Scientist: The binder covers a mostly helical face of an archaeal DUF3303 domain-containing protein, where hydrophobic side chains lie among glutamates.

The target is: MSESYKFFYSFNVLVENEKRFVEYMNNYGNPIMSKYCKNWRLFKQNNILAGDSIPEYIGYFDIENVEIFLNSKPPAEMQETIEQAALVSSDVKEWLGKEIASNI

The starting design, a 90-residue minibinder, is: SEKEEVIARARAALAFYIYFFAEDEEEAEEGLELLEKLSAKGLLEAIQKIRDNQKDLAEEMGFDEELMAESLDENIEALEEVVEEEEEEQ

Computed backbone of the complex, before any changes:
Amino acid sequence: MSESYKFFYSFNVLVENEKRFVEYMNNYGNPIMSKYCKNWRLFKQNNILAGDSIPEYIGYFDIENVEIFLNSKPPAEMQETIEQAALVSSDVKEWLGKEIASNI
Amino acid sequence: SEKEEVIARARAALAFYIYFFAEDEEEAEEGLELLEKLSAKGLLEAIQKIRDNQKDLAEEMGFDEELMAESLDENIEALEEVVEEEEEEQ
Repeated sequence: MSESYKFFYSFNVLVENEKRFVEYMNNYGNPIMSKYCKNWRLFKQNNILAGDSIPEYIGYFDIENVEIFLNSKPPAEMQETIEQAALVSSDVKEWLGKEIASNI
Repeated sequence: SEKEEVIARARAALAFYIYFFAEDEEEAEEGLELLEKLSAKGLLEAIQKIRDNQKDLAEEMGFDEELMAESLDENIEALEEVVEEEEEEQ
């Protein structure tokens, strides 16, 4: 059984573009992510309950094999979708996380 | 194939602009239907039109002007090769 990893990313979106960005991700981005990624989620983060500032958006999806993921290119339409989202984003961060505990 | 990848990438780019420049969701949906039917030459023409107006469009929407130009130029260069190949095959 491979270990459970996720790819995470976070970013901010210019407020003027936020409505269009959400529409784009729901109507076009979602079908693309559904083709290539499992359990993709994208959150607009809301209230900070403790600590310092957090990014406005965080997304993630499952990684079946970390080595393959790190050594492969994403499919071209997915890569372009990500690159186009960058036109309206700032402070993009990306990281991997290993699931070490779960109640499911 | 490399040709299919270029076309898929260009469609993804145009879908973004369709959503951001449409007046409402109905117009965006109509644009996406047309997008699915465009040939490589049609895609090139559409992206070229956006590139020709790139500075004004970037300013209007608050897009990063340099990033937008770079992205459009990459797609145009790739599409030009595909269109040239298709015209030679005829």

Colleague: All structures and outcomes here are computed, with no experiment behind them. The binder lays its first helix across that face, helped by its fourth helix and the preceding loop.

Scientist: Binder Tyr19, in helix 1, rests against target Glu23, Tyr24, Asn27 and Tyr28. Would ordering Y19F give me a better binder?

Colleague: No, the prediction is an equivalent one. Phenylalanine keeps the same neighbours, so the hydroxyl seems dispensable. The starting design remains the incumbent, our best so far, which only an improvement replaces.

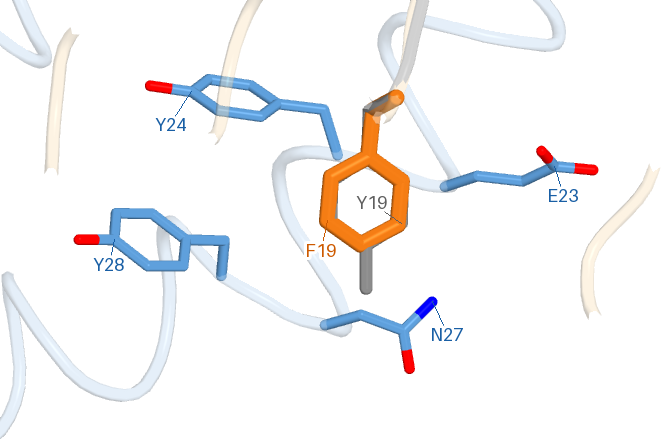
Y19F beside target Glu23, Tyr24, Asn27 and Tyr28, with the old side chain gray, the new orange and the target blue. Throughout, dashed lines are the polar contacts of just the one model drawn; the discussion ignores those that don't recur across predictions.

Scientist: Binder Ala13, also in helix 1, touches target Glu80. If built, would A13T beat the incumbent?

Colleague: Probably not; it is predicted to fall short. No reliable binding arrangement emerges. Threonine's branched side chain may crowd the site or strain the helix.

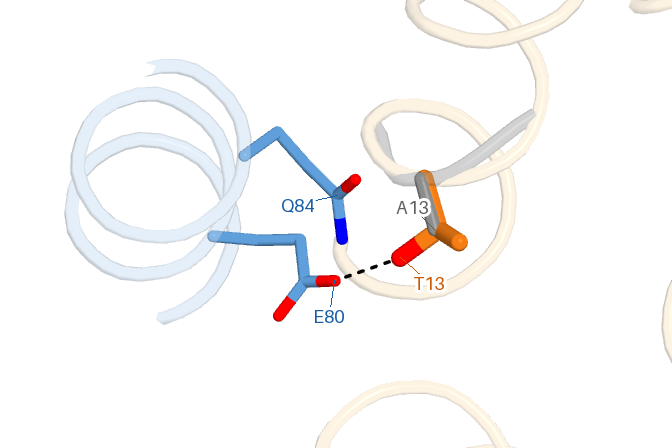
A13T with target Glu80 and Gln84.

Scientist: Binder Phe20 sits among target Asn17, Arg20, Phe21, Tyr24 and Val88. How does F20W fare?

Colleague: About equally, as modelled. Tryptophan keeps those contacts and hydrogen-bonds to target Asn17 and, through its backbone, Arg20. Losses elsewhere, including binder Met61's bond to target Asn17, may cancel the gain.

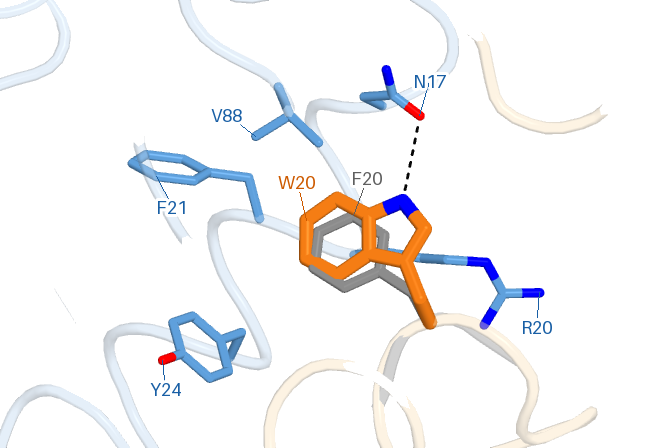
F20W among target Asn17, Arg20, Phe21, Tyr24 and Val88.

Scientist: Back at the alanine against target Glu80, would A13D give me a better binder?

Colleague: No, a worse one is predicted, with no dependable placement. Aspartate could repel that glutamate, though neutral threonine's setback suggests size matters too.

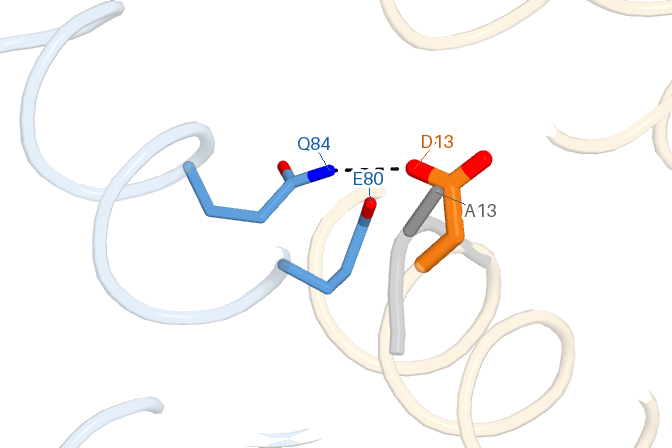
A13D with target Glu80 and Gln84.

Scientist: Take A12I/F16Q/Y17V/E25L. Binder Ala12 touches target Glu77 and Glu80. Binder Phe16 and Tyr17 share target Gln84 and Leu87, the former also reaching Tyr24, while binder Glu25 grazes target Asn27. Would this beat the incumbent?

Colleague: Probably not; they are predicted to be even. The isoleucine adds target Tyr28 and Ile32, and the glutamine hydrogen-bonds to Gln84 but leaves Leu87. The valine has no steady contact, and the leucine still only grazes. Gains and losses may balance.

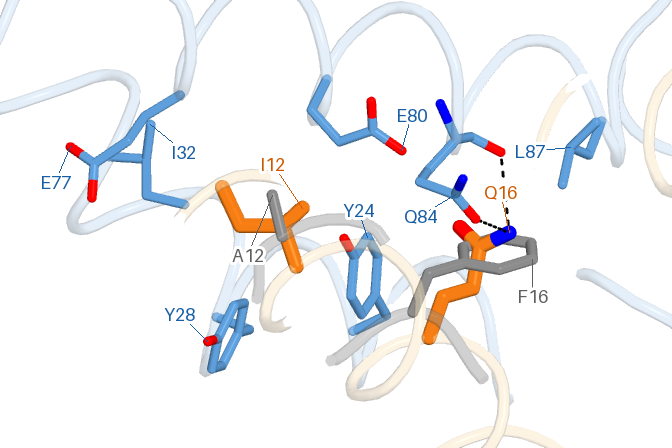
A12I/F16Q with target Tyr24, Tyr28, Ile32, Glu77, Glu80, Gln84 and Leu87.

Scientist: A13R/Y19H/E33K/M61S changes the alanine on target Glu80, the tyrosine by target Tyr24 and Tyr28, a glutamate without steady contact, and the methionine whose backbone bonds to target Asn17. How does it fare?

Colleague: Far worse in the prediction, with no convincing complex. Enlarging binder Ala13 is again a suspect, but the four mutations cannot be separated.

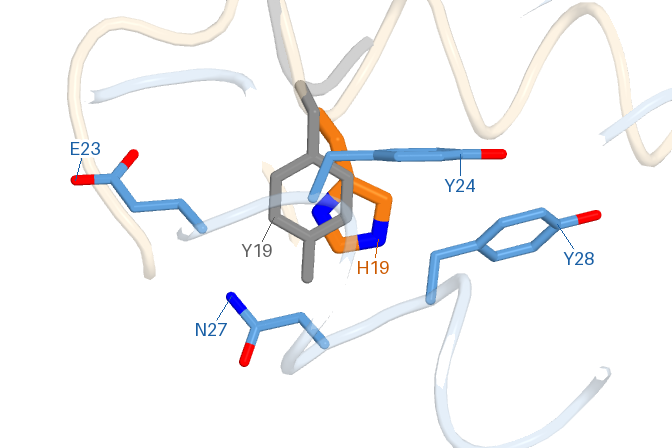
Y19H with target Glu23, Tyr24, Asn27 and Tyr28.

Scientist: Binder Arg9 forms salt bridges with target Glu80 and Glu83. Binder Arg11, Glu23 and Glu25 just brush target Tyr28, Arg20 and Asn27, respectively. Would R9L/R11T/E23F/E25Q be a better binder to order?

Colleague: No, it is expected to be worse. Its placement is uncertain, but removing positive charge opposite two glutamates is a plausible cost.

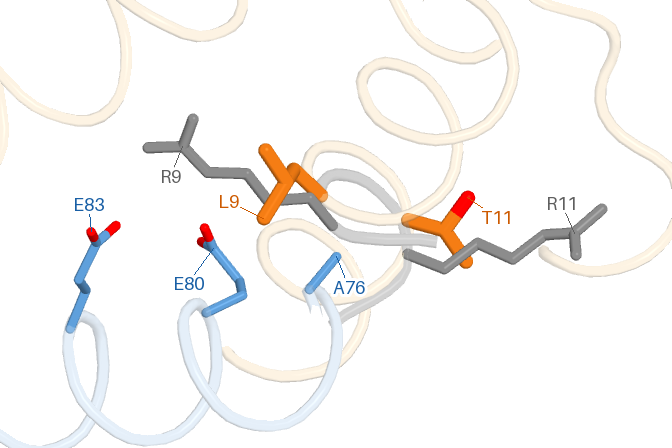
R9L/R11T with target Ala76, Glu80 and Glu83.

Scientist: A12V enlarges the helix 1 alanine lying on target Glu77 and Glu80. Would it beat the incumbent?

Colleague: Most likely, yes; it is predicted to bind better and becomes the incumbent. Valine additionally reaches target Tyr28 and Ile32, and its backbone bonds to Gln84. Filling that hydrophobic space probably outweighs the contacts that binder Tyr17 and Phe20 lose.

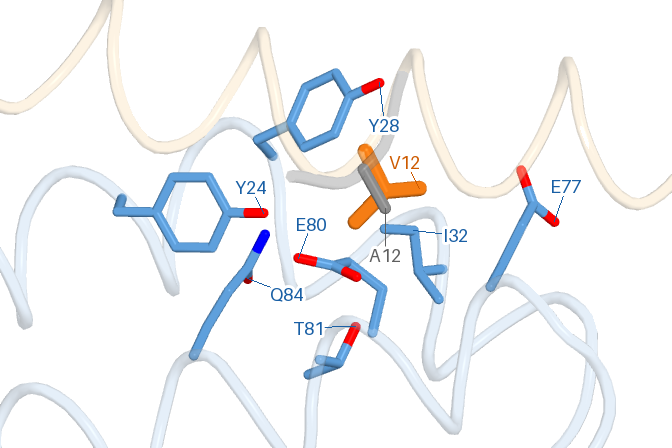
A12V with target Tyr24, Tyr28, Ile32, Glu77, Glu80, Thr81 and Gln84.

Scientist: A8R/V12N/Y19V/S71K replaces that valine, an alanine on target Glu77, the tyrosine on target Tyr24, Asn27 and Tyr28, and a helix 4 serine bonded to target Glu83. How does it compare?

Colleague: It fares worse, as computed. The arginine forms salt bridges with target Glu77 and Glu80, and the lysine with Glu83. However, binder positions 12 and 19 both leave target Tyr28, and the asparagine hardly touches anything. The added charge pairs apparently cannot replace lost packing.

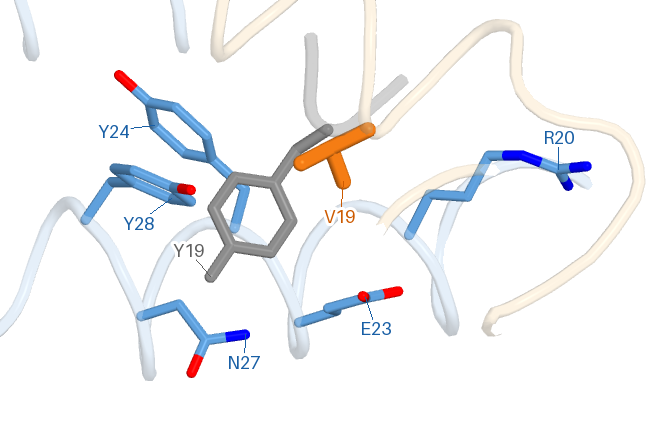
Y19V with target Arg20, Glu23, Tyr24, Asn27 and Tyr28.

Scientist: Binder Asp56 has no steady contact, and loop residue Gly62 skims target Leu14 and Glu16. In binder helix 4, Leu67 covers target Ala86 and Leu87, while binder Glu74 lies near target Glu83. Would ordering D56E/G62N/L67Y/E74K give me a better binder?

Colleague: Yes, a better one is predicted, and all four join A12V in the incumbent. The lysine turns a repulsion with target Glu83 into a salt bridge. The tyrosine keeps leucine's contacts and bonds to that glutamate's backbone, and the asparagine bonds to target Glu16. Any of these could help, while binder Glu56 still lacks a partner.

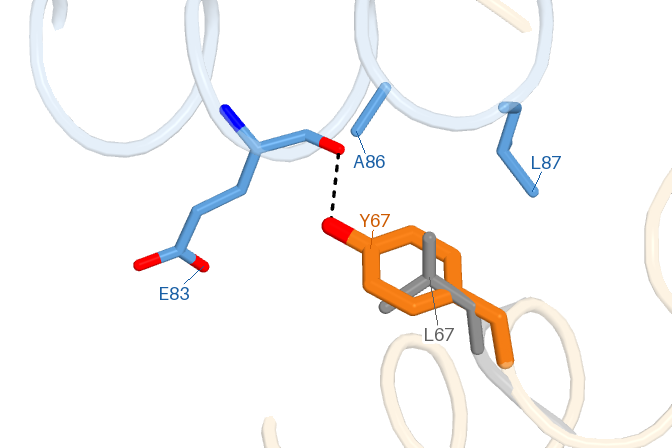
L67Y with target Glu83, Ala86 and Leu87.

Scientist: Binder Glu5 touches target Ala76. The binder's Ala22 backbone, Glu25 and Asn75 hydrogen-bond to target Arg20, Asn27 and Glu80, respectively. Would E5K/A22N/E25H/N75Y beat the incumbent?

Colleague: Probably not; it is predicted to fall far short, with no trustworthy placement. Broken hydrogen bonds or a bulky tyrosine beside target Glu80 might be responsible.

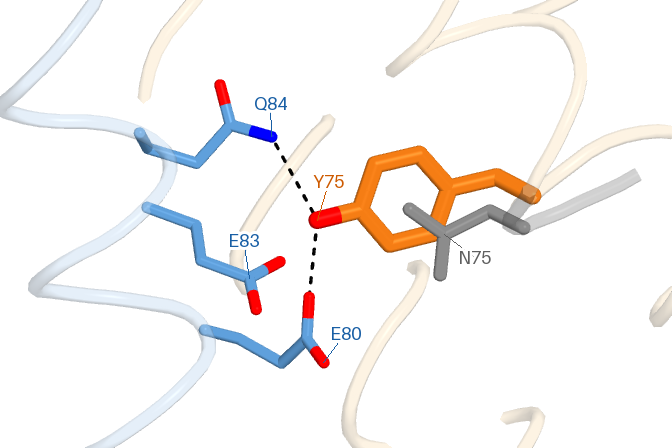
N75Y with target Glu80, Glu83 and Gln84.

Scientist: E5Q/V12I/M61Y/S71N changes the glutamate on target Ala76, the valine by target Tyr28 and Ile32, and residues bonded to target Asn17 and Gln84. How does this trial fare?

Colleague: Far worse, by prediction. Those contacts persist, and the asparagine adds bonds to target Glu80 and Glu83. Binder Arg9 loses a bond to target Gln79, but the contacts don't explain so large a drop.

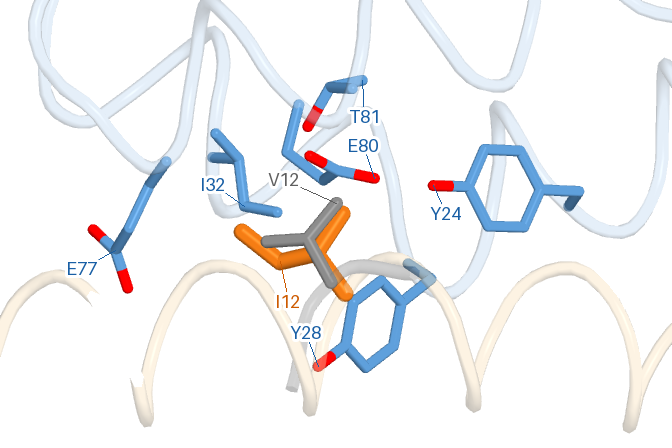
V12I with target Tyr24, Tyr28, Ile32, Glu77, Glu80 and Thr81.

Scientist: Binder Phe63, in the loop, leans on target Leu87 and Val88. Would F63M give me a better binder?

Colleague: No, a far worse one is expected. Methionine keeps target Leu87 but loses Val88, and binder Ala13 loses contact with target Gln84. A flexible chain probably covers this patch less well than a broad, rigid ring.

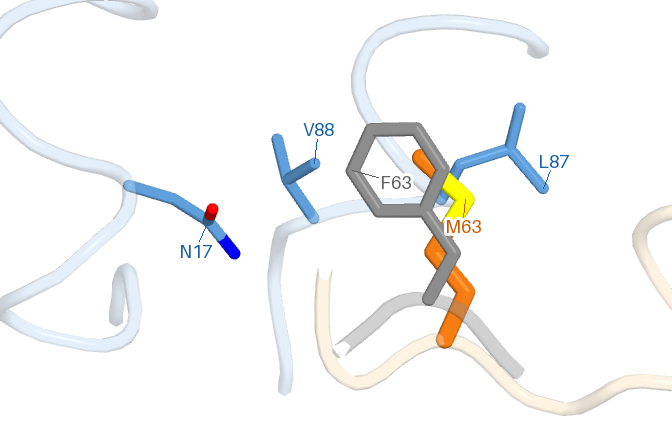
F63M with target Asn17, Leu87 and Val88.

Scientist: R9M/M61Q/F63L/Y67H replaces that phenylalanine, the arginine bridging target Glu80 and Glu83, the methionine at target Asn17, and the tyrosine over target Ala86 and Leu87. If built, would it beat the incumbent?

Colleague: Probably not; its modelled binding falls far short. Binder Met9 loses the salt bridges, Leu63 scarcely reaches the target, and His67 lacks tyrosine's hydrogen bond, though Gln61 keeps its backbone bond. Several losses may contribute.

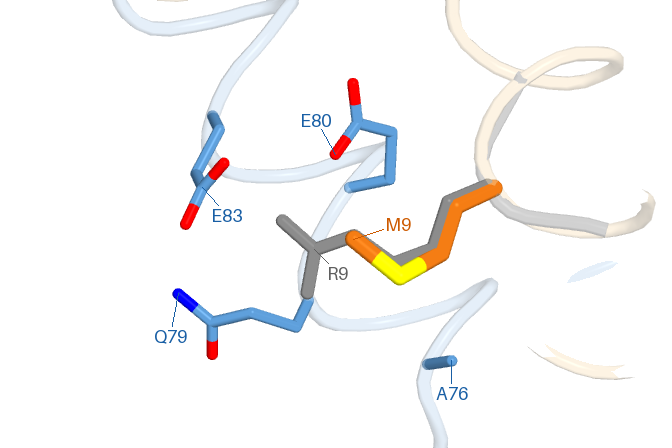
R9M with target Ala76, Gln79, Glu80 and Glu83.

Scientist: How does F63L fare alone, replacing the ring on target Leu87 and Val88?

Colleague: It is predicted to fare far worse. Leucine only skims those residues and target Asn17. This mutation could account for much of the previous trial's drop, and it suggests hydrophobicity is insufficient without the ring's reach.

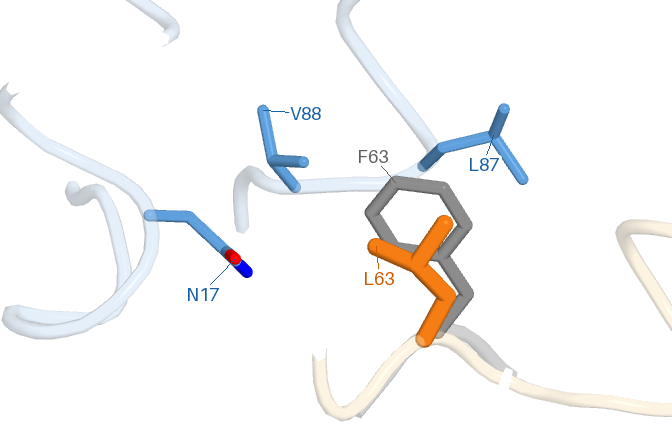
F63L with target Asn17, Leu87 and Val88.

Scientist: Binder Ala13 touches target Glu80 and Gln84, while binder Ala22, Asn62 and Asn75 bond to target Arg20, Glu16 and Glu80, respectively. Would ordering A13H/A22E/N62E/N75K improve my binder?

Colleague: No, the prediction is far worse. The histidine bonds to target Glu80 and Gln84, and the lysine pairs with Glu80. But binder Glu22 loses contact, binder Glu62 faces the like charge of target Glu16, and hydrogen bonds vanish elsewhere. Those costs seem to dominate.

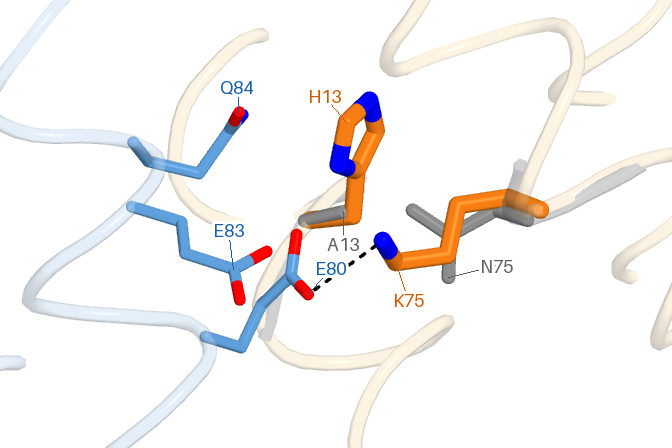
A13H/N75K with target Glu80, Glu83 and Gln84.

Scientist: Binder Tyr67 covers target Ala86 and Leu87 and bonds to the backbone of target Glu83. Would Y67K beat the incumbent?

Colleague: Probably not; it is expected to fall short. Lysine loses the bond and makes only glancing contact, suggesting this nonpolar spot suits a packing side chain better than a charged one.

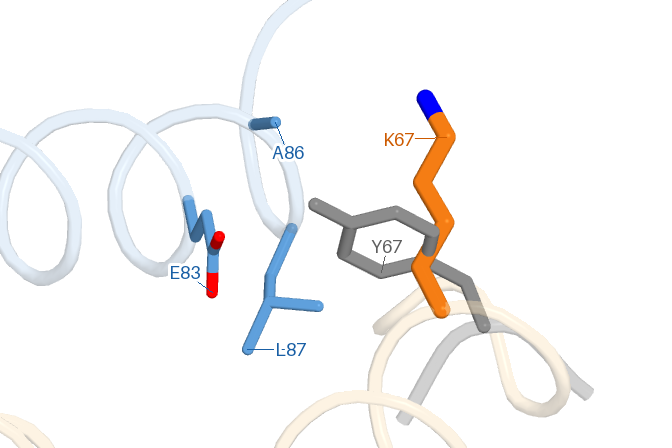
Y67K with target Glu83, Ala86 and Leu87.

Scientist: Which design is best overall?

Colleague: The one carrying A12V/D56E/G62N/L67Y/E74K. It is predicted to bind far better than the start, with moderate confidence in its interface.

Its sequence is: SEKEEVIARARVALAFYIYFFAEDEEEAEEGLELLEKLSAKGLLEAIQKIRDNQKELAEEMNFDEEYMAESLDKNIEALEEVVEEEEEEQ

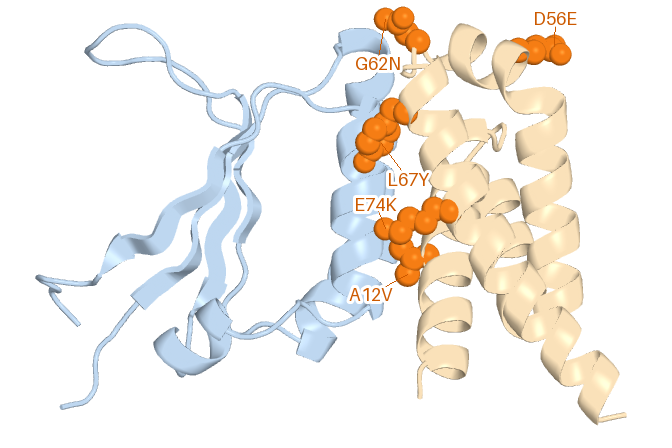
The final complex, with the target pale blue, the binder pale orange and the side chains that differ from the start as orange spheres.

Scientist: What does this target want from a binder?

Colleague: The predictions favor closely fitted hydrophobic side chains, most clearly binder Val12 against target Tyr28 and Ile32, and binder Phe63 over target Leu87 and Val88. Aromatics at binder positions 16, 19 and 20 cover the surface between, with phenylalanine tolerated at 19 and tryptophan at 20.

Around target Glu80 and Glu83, they favor positive binder Arg9 and Lys74, with Tyr67 packing nearby and Asn62 bonding to target Glu16, though that evidence comes mostly from combined mutations.

They disfavor enlarging binder Ala13, trading the ring at 63 for leucine or methionine, and putting lysine at 67. More tentatively, they argue against placing acids beside the target's glutamates or giving up packing for extra salt bridges.